# Shaping a minibinder for a NADAR domain-containing protein

The target, from a NADAR domain-containing protein of Magnetococcus marinus: MKCVSRFLLLCFANPIPIPLDPTMVALLPPIWYSCFSNFSDHPFELDGKLWFTVEHYFQAAKFADPQQRARIYACPSPMTAALMGKDRSIPIRADWDAIKLDVMRQALNAKFDTHQQIHDFLQATHPYPLLNYTAFDPFWGQDKRGHGQNQLGKLLMERRSRML

The starting minibinder, 78 residues long: MEELNEESIKKVAEELVKEFKKNGEAEVELKAGDGTVRLSLERKDGYHFLDAFMPNVDDEDEKLVLKLLTQIFKEKKK

Modelled complex:
Amino acid sequence: MKCVSRFLLLCFANPIPIPLDPTMVALLPPIWYSCFSNFSDHPFELDGKLWFTVEHYFQAAKFADPQQRARIYACPSPMTAALMGKDRSIPIRADWDAIKLDVMRQALNAKFDTHQQIHDFLQATHPYPLLNYTAFDPFWGQDKRGHGQNQLGKLLMERRSRML
Amino acid sequence: MEELNEESIKKVAEELVKEFKKNGEAEVELKAGDGTVRLSLERKDGYHFLDAFMPNVDDEDEKLVLKLLTQIFKEKKK
Repeated sequence: MKCVSRFLLLCFANPIPIPLDPTMVALLPPIWYSCFSNFSDHPFELDGKLWFTVEHYFQAAKFADPQQRARIYACPSPMTAALMGKDRSIPIRADWDAIKLDVMRQALNAKFDTHQQIHDFLQATHPYPLLNYTAFDPFWGQDKRGHGQNQLGKLLMERRSRML
Repeated sequence: MEELNEESIKKVAEELVKEFKKNGEAEVELKAGDGTVRLSLERKDGYHFLDAFMPNVDDEDEKLVLKLLTQIFKEKKK
């Protein structure tokens, strides 16, 4: 078919401007995240632990050092987990690039296995393409010009298809 | 302002998608408990954007919003 329309699903609870003054951050309402985001508040059990978010699990999995894994596991927000996962003063696993897709797949499966309402929503998006729409992450996302691999969107669509 | 509840979900989804199919864009503002939900659906850059802005909406009412979003996709498939 010659349909050129593609679907981008963005569920933003509260799109609030980022303040320029760091001391004002505590005055803003909480930022809500789409249920497809790795930052969403949908905890799940995996590897014998209860993880706050997919982002906590994904970033902790980068490290063989059990102290760094424990620090990321216990940190209070997925943003902190993401920052700690970028910290190169502690080496990440040499095989990280080879396993990161499987790590993400395991986390997403556990999340959607745990939370029936977001599982049902993911199913309802069939057959629309899902796009992790961002200019800042060419592996996990894709920008408005179509640049990027959209690997997060692909994993979500892979999960969605297992129940068809 | 129409109230979001189990009874209104189907009607709201039907009206939003009907307007979207007609105009390439639609939005609705709903009362959800003490909070407000604004949904917008638009065709832009070859994609369909679904945006939600939900000030003062609690966890229970977020579940209603997710049911509404699910219903919106059901209506789009018709």

Nothing here has been tested at the bench: the structures and all effects on binding are a model's predictions.

The site has two main parts. The binder's third strand runs along the target strand spanning Ser5 to Leu8, with side chains reaching target Leu131 and Tyr133. The binder's second helix lies against a target helix bearing Gln117, Phe121, Ala124 and Thr125, and against Tyr128 just beyond it. Each step mutates the working design, the best binder so far, and is compared with it.

## Met54→Leu/Thr70→Arg

What happens with leucine in a binder loop and arginine on the second helix?

Prediction: The pair comes out behind the starting design. Met54 only grazes target Trp32, and Thr70 target Phe121 and Ala124. The variant cannot be placed reliably, so a mismatch between charged arginine and that nonpolar patch remains a guess.

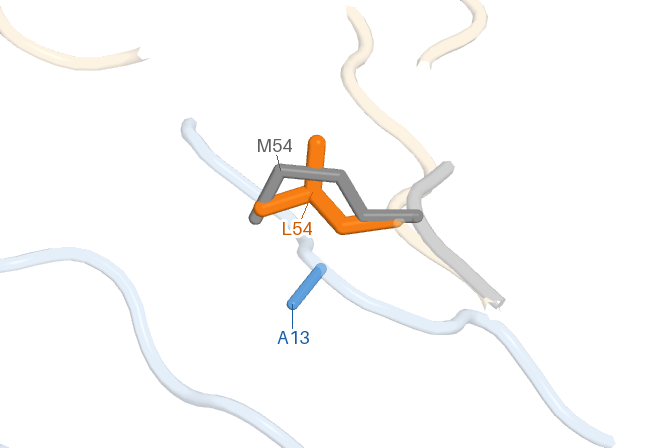
Met54→Leu overlaid on the earlier pose near target Ala13, with the old side chain gray, the new one orange and the target blue. These views use one predicted model apiece and draw its polar contacts as dashes; only those that persist from model to model count as bonds in the text.

## Phe73→Met

Can a flexible side chain stand in for a ring on the helix?

Prediction: Yes, methionine is predicted to boost binding, and it enters the working design. It keeps the ring's contacts with target Phe121, Ala124, Thr125 and Tyr128, and trades Phe7 for Leu10. As the binder shifts, its Phe49 gains target Cys11 and its His48 loses a backbone hydrogen bond to target Arg6. A pliable nonpolar chain may fit this surface more easily.

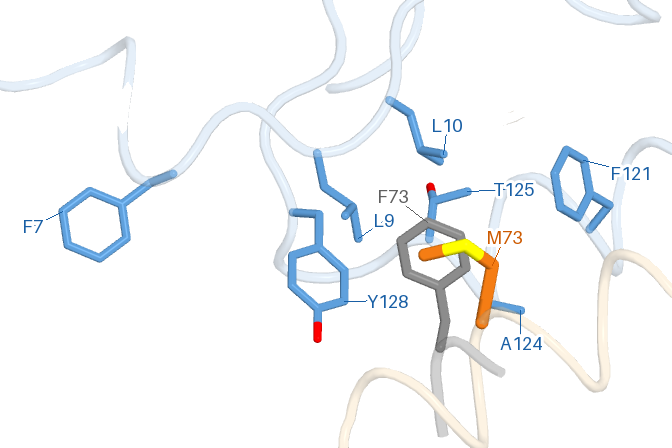
Phe73→Met among target Phe7, Leu10, Phe121, Ala124, Thr125 and Tyr128.

## Gly46→Ser/Ala52→Trp

Does it pay to enlarge two small residues?

Prediction: This variant scores below the working design. Neither original residue has a steady partner. In the shifted pose, Ser46 brushes target Phe7, Trp52 meets target Ser34, Cys35 and Phe121, and binder Phe53 gains target Trp32. These gains do not explain the decline, so more contact need not mean a better design.

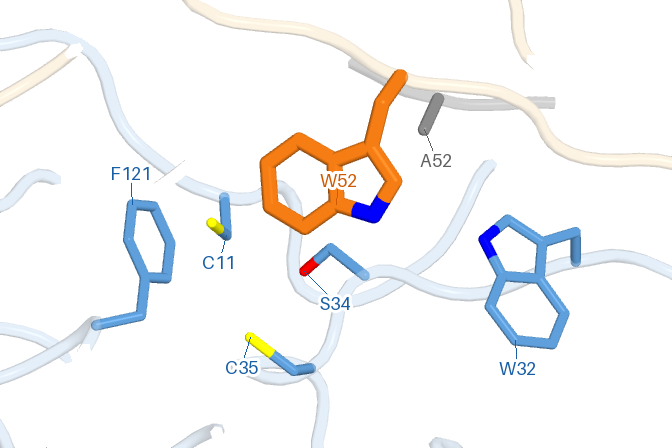
Ala52→Trp beside target Trp32, Ser34, Cys35 and Phe121.

## His48→Trp/Leu50→Glu

How does the third strand take a larger ring and an acid?

Prediction: The modelled interface deteriorates sharply. Trp48 finds target Val4, but Leu50's firm contacts with target Leu10 and Phe121 give way to glancing ones from Glu50. A charge among nonpolar residues is a plausible cost, though the two mutations are not separated.

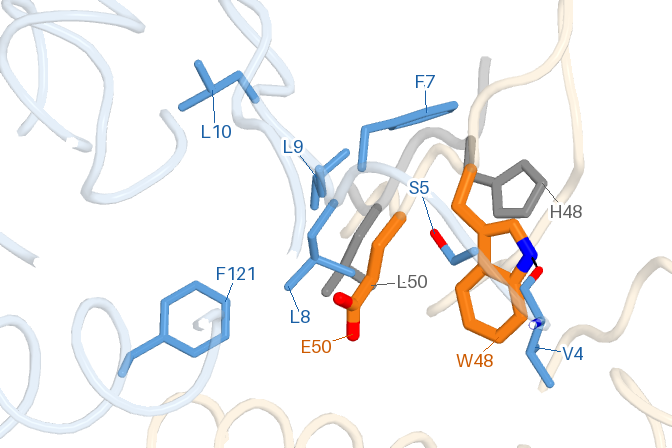
His48→Trp/Leu50→Glu with target Val4, Leu8, Leu9, Leu10 and Phe121.

## Gly46→Asn/Thr70→Tyr

What about asparagine in the loop and tyrosine on the helix?

Prediction: Together they are predicted to be strongly deleterious. Gly46 has no regular partner, while Thr70 lightly touches target Asp120, Phe121 and Ala124. Tyrosine may be too bulky there, but the variant yields no dependable arrangement to inspect.

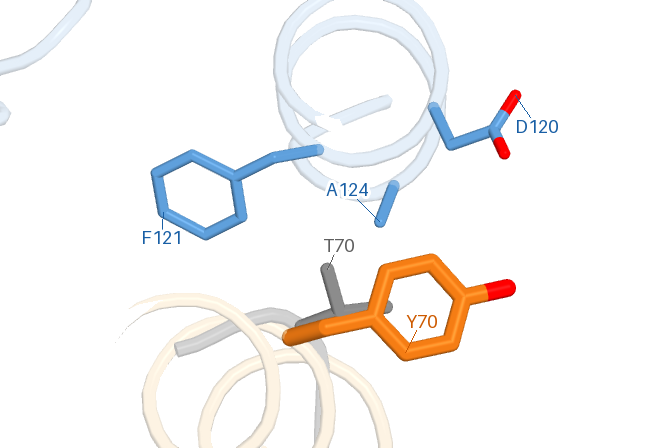
Thr70→Tyr next to target Asp120, Phe121 and Ala124.

## Phe49→Asp

Can aspartate replace this phenylalanine on the strand?

Prediction: The swap is predicted to diminish binding. Phe49 rests against target Cys11 and Tyr133, whereas Asp49 holds no steady contact and the binder moves. A short, charged side chain probably cannot replace the ring's nonpolar surface.

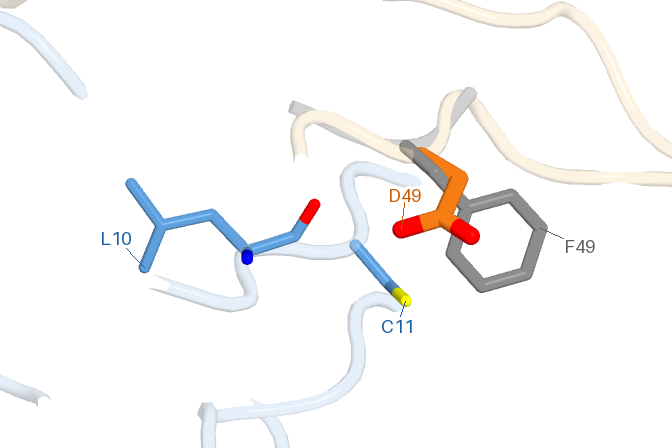
Phe49→Asp near target Leu10 and Cys11, with the old binder overlaid on the new pose.

## Phe20→Leu/Asp45→Gly

What follows from trimming side chains in the first helix and a loop?

Prediction: The variant falls behind. Position 20 makes no lasting target contact either way, but glycine removes Asp45's hydrogen bond to target Tyr133. That loss could be responsible, as could a change in the binder's own fold.

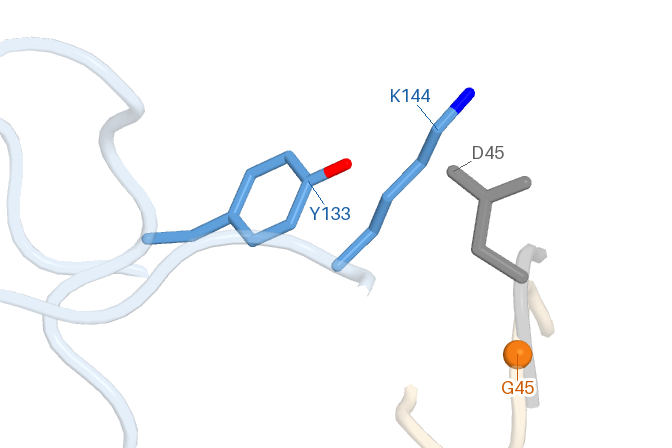
Asp45→Gly beside target Tyr133 and Lys144.

## Met73→Trp

Suppose position 73 carries the largest side chain of all?

Prediction: Tryptophan scores far below methionine, and the model cannot settle on a placement. Met73 nestles among target Leu10, Phe121, Ala124, Thr125 and Tyr128, where a rigid double ring may not fit.

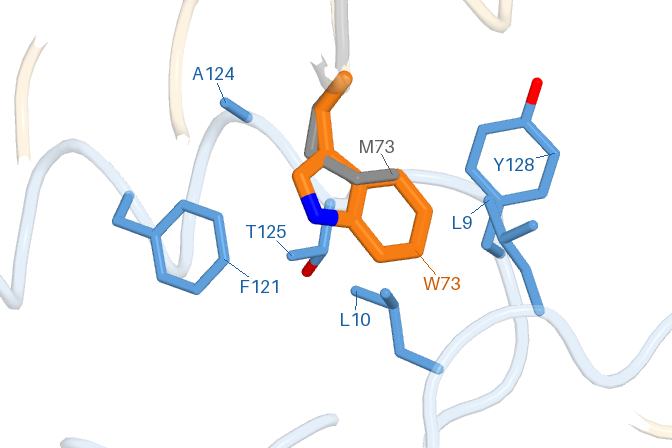
Met73→Trp overlaid on the earlier pose, among target Leu10, Phe121, Ala124 and Tyr128.

## Met73→Pro

And proline at the same position?

Prediction: Proline is predicted to diminish binding greatly. No trustworthy complex emerges. Proline lacks a backbone amide hydrogen and methionine's reach, so it probably disturbs the helix while leaving target Phe121 and Tyr128 less covered.

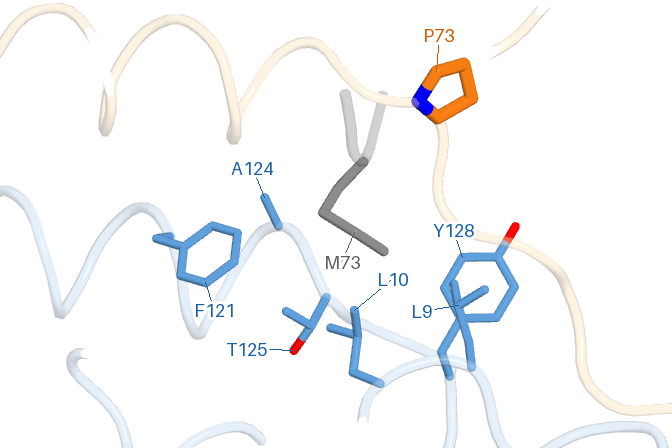
Met73→Pro overlaid on the earlier pose, facing target Phe121, Ala124, Thr125 and Tyr128.

## Tyr47→Gln/Ala52→Tyr

What if the strand loses one tyrosine and acquires another?

Prediction: The modelled interface deteriorates. Tyr47 lies against target Leu131 and Tyr133 and hydrogen-bonds to Gln142; Gln47 meets target Phe7 instead. Tyr52 adds contact with target Ser34 and a hydrogen bond to the Cys35 backbone. These and other gains in the shifted pose may not repay the loss of the ring at 47.

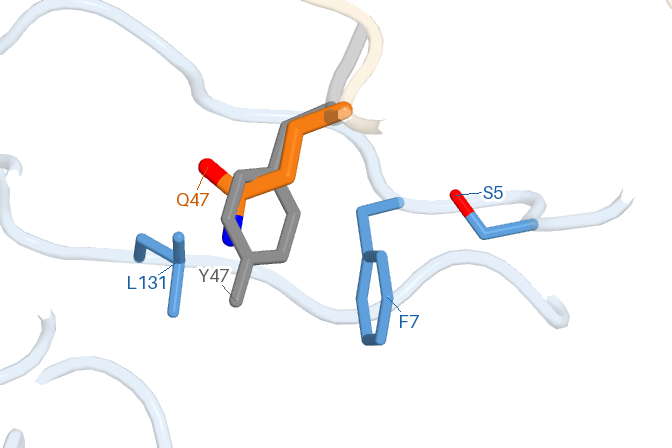
Tyr47→Gln near target Ser5, Phe7 and Leu131, with the old binder overlaid on the new pose.

## Arg43→Glu/Thr70→Val

How does a charge reversal on the second strand fare alongside valine on the helix?

Prediction: The pair comes out ahead, and both mutations join the working design. Position 43 has no steady target contact before or after. Val70 sits firmly against target Phe121 and Ala124, which threonine only skims, although binder Met73 loses target Thr125. Exchanging a hydroxyl for a methyl plausibly suits this nonpolar patch, but Glu43 may also contribute.

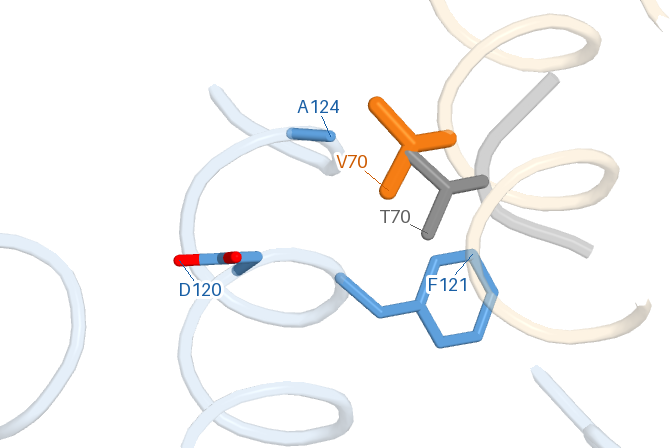
Thr70→Val against target Asp120, Phe121 and Ala124.

## Leu50→Lys/Asp51→Ser

What do lysine and serine do in the middle of the third strand?

Prediction: They score far below the working design, leaving the binder's position uncertain. Leu50 contacts target Leu9 and Phe121 and forms a backbone hydrogen bond with Leu10, while Asp51 just grazes target Cys11. Both charges tried at 50 accompany large losses, suggesting a nonpolar requirement, though neither is tested alone.

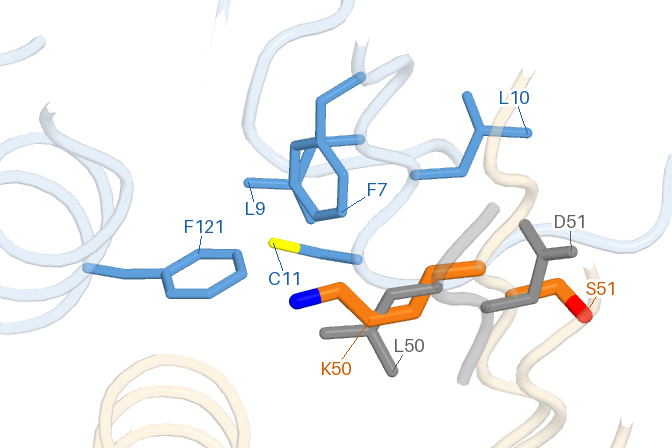
Leu50→Lys/Asp51→Ser overlaid on the earlier pose, by target Leu9, Leu10, Cys11 and Phe121.

## His48→Met/Leu66→Tyr

What comes of methionine on the strand and tyrosine on the helix?

Prediction: The combination is predicted to be beneficial, and both are carried forward. Tyr66 retains leucine's contacts with target Gln117, Ile118 and Phe121 and also reaches Cys35. Where His48 only brushes target Phe7 and Leu8, Met48 forms a backbone hydrogen bond with target Leu9 in a shifted pose. The longer ring, better strand pairing or both could account for the gain.

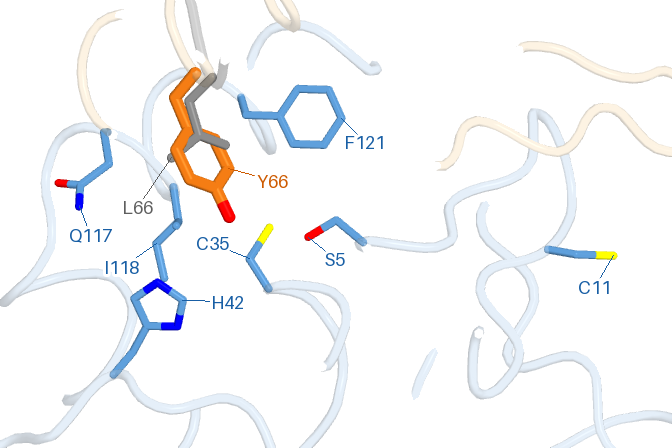
Leu66→Tyr among target Cys35, Gln117, Ile118 and Phe121.

## Phe53→Val

Does shrinking the ring at 53 to valine matter?

Prediction: The mutation is predicted to be roughly neutral, and the working design keeps Phe53. The ring contacts target Met1, Val4 and Trp32, whereas valine only skims Trp32. New contacts may compensate: binder Met48 makes a backbone hydrogen bond with target Phe7, and binder Phe49 meets target Leu9.

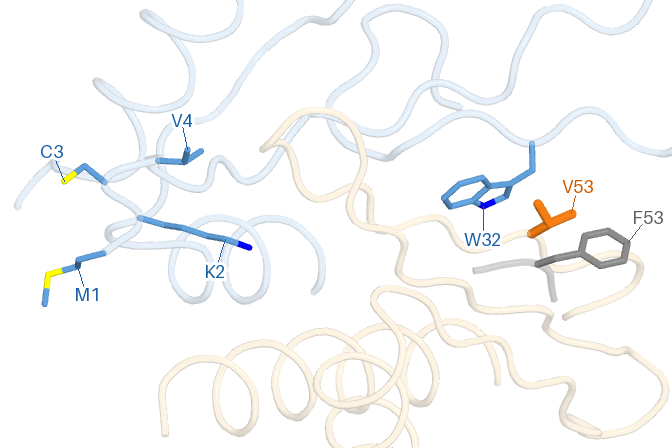
Phe53→Val near target Met1, Val4 and Trp32.

## Met73→Tyr

How does tyrosine compare with methionine at 73?

Prediction: It comes out far behind. Tyr73 keeps target Phe121, Ala124 and Tyr128 and adds Thr125, while binder Lys76 loses target Tyr128. The contacts hardly explain so large a drop, but all three aromatics trail methionine here, which suggests that flexibility matters.

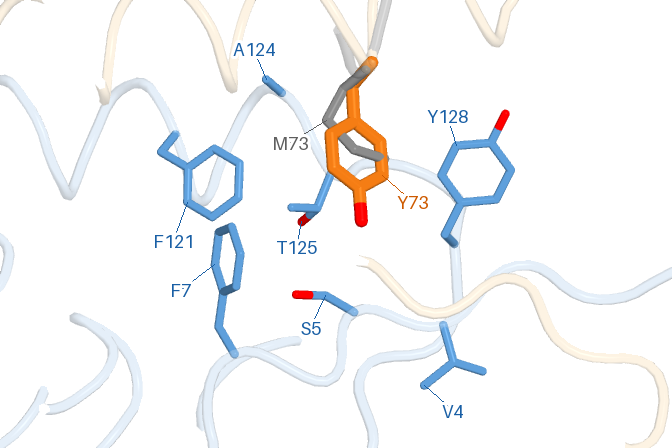
Met73→Tyr with target Phe121, Ala124, Thr125 and Tyr128.

## Phe49→Tyr/Ala52→Ser

What is the effect of adding two hydroxyl groups to the strand?

Prediction: The modelled interface deteriorates markedly. Position 49 leaves target Leu8 and Tyr133 for Pro15 and Pro17, and Ser52 makes only faint contacts. Binder Tyr47 loses target Tyr133, and binder Lys77 loses target Tyr128. Even small additions can apparently displace the binder.

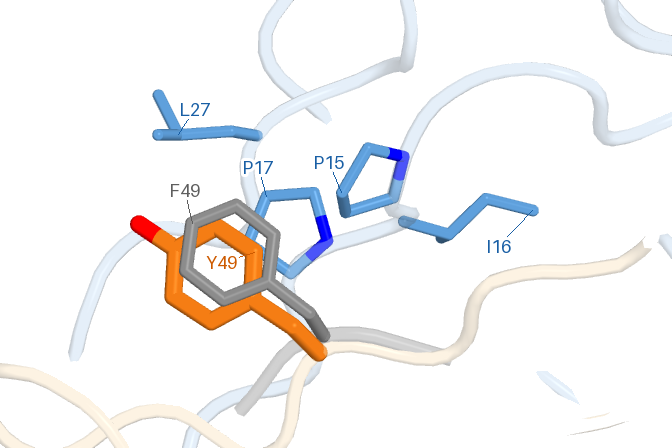
Phe49→Tyr near target Pro15 and Pro17, with the old binder overlaid on the new pose.

## Glu62→Ala/Leu69→Glu

Can the helix give up one glutamate and take on another?

Prediction: This is predicted to be highly deleterious, with no reliable placement. Glu62 only grazes target His42 and Gln117, but Leu69 leans on target Phe121. Putting a charge against that ring is the likelier cause, although it is not isolated.

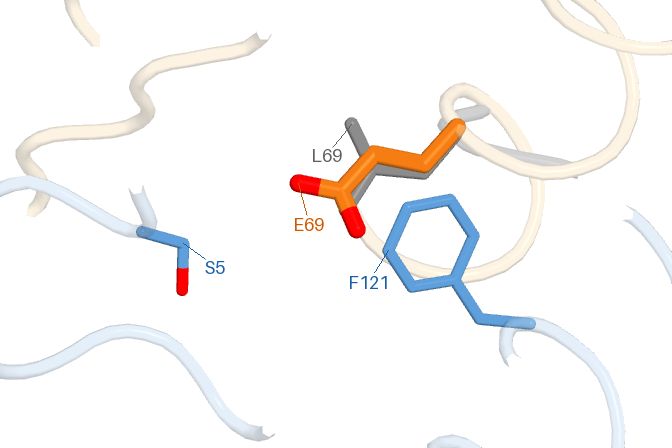
Leu69→Glu overlaid on the earlier pose, near target Ser5 and Phe121.

## Phe49→Trp/Lys77→Ile

What does more nonpolar surface on both strand and helix bring?

Prediction: The variant scores far below the working design. Like Tyr49, Trp49 moves to target Pro15 and Pro17. Ile77 cannot make lysine's hydrogen bonds to the target backbone at Ala124 and His126, and it loses target Tyr128, as does binder Lys76. Binder Tyr47 also leaves target Leu131 and Tyr133. Either mutation could drive this rearrangement.

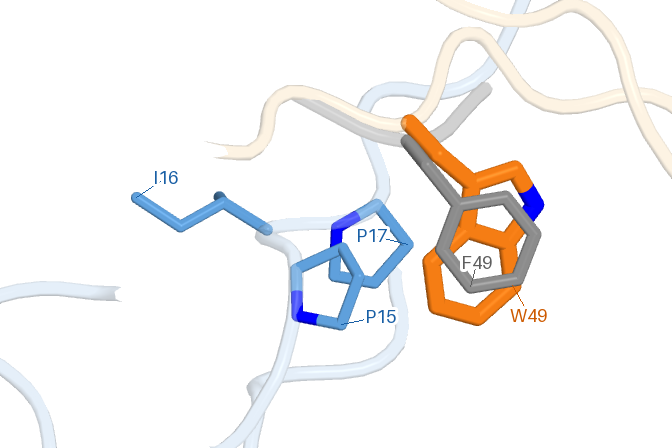
Phe49→Trp by target Pro15, Ile16 and Pro17, with the old binder overlaid on the new pose.

## Arg43→Glu/His48→Met/Leu66→Tyr/Thr70→Val/Phe73→Met

The best design overall carries these five mutations. It comes out far ahead of the start in the prediction, and its interface is modelled with confidence.

Its sequence: MEELNEESIKKVAEELVKEFKKNGEAEVELKAGDGTVRLSLEEKDGYMFLDAFMPNVDDEDEKLVYKLLVQIMKEKKK

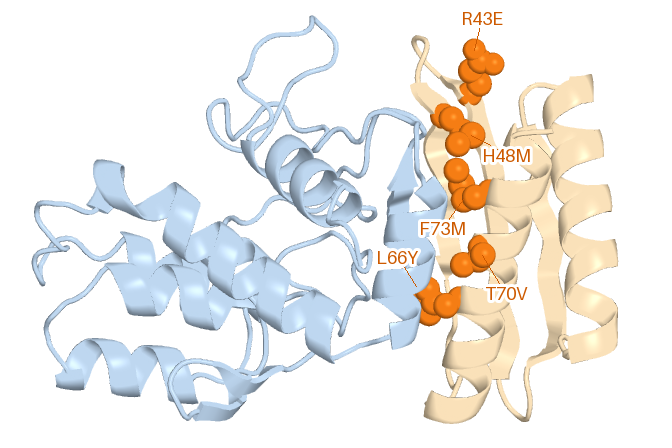
The whole final complex, with the target pale blue, the binder pale orange and side chains that differ from the start as orange spheres.

What, then, does this target want? The predictions favor a nonpolar cluster around target Phe121, built from binder Leu50, Tyr66, Leu69, Val70 and Met73. The evidence is clearest for flexible methionine at 73; compact valine at 70 and tyrosine at 66 each arrive with a second mutation. At the helix end, Lys77 supplies hydrogen bonds to the target backbone.

Along the binder strand, the predictions favor tyrosine at 47 and phenylalanine at 49 against target Tyr133, with backbone pairing at 48. Binder Asp51 adds a salt bridge to target Arg6 in the final model, and position 53 tolerates valine. They disfavor rings or proline at 73 and aspartate at 49. Judging from paired mutations, they also argue against charges at 50 and 69, and against larger side chains at 49, 52 and 70.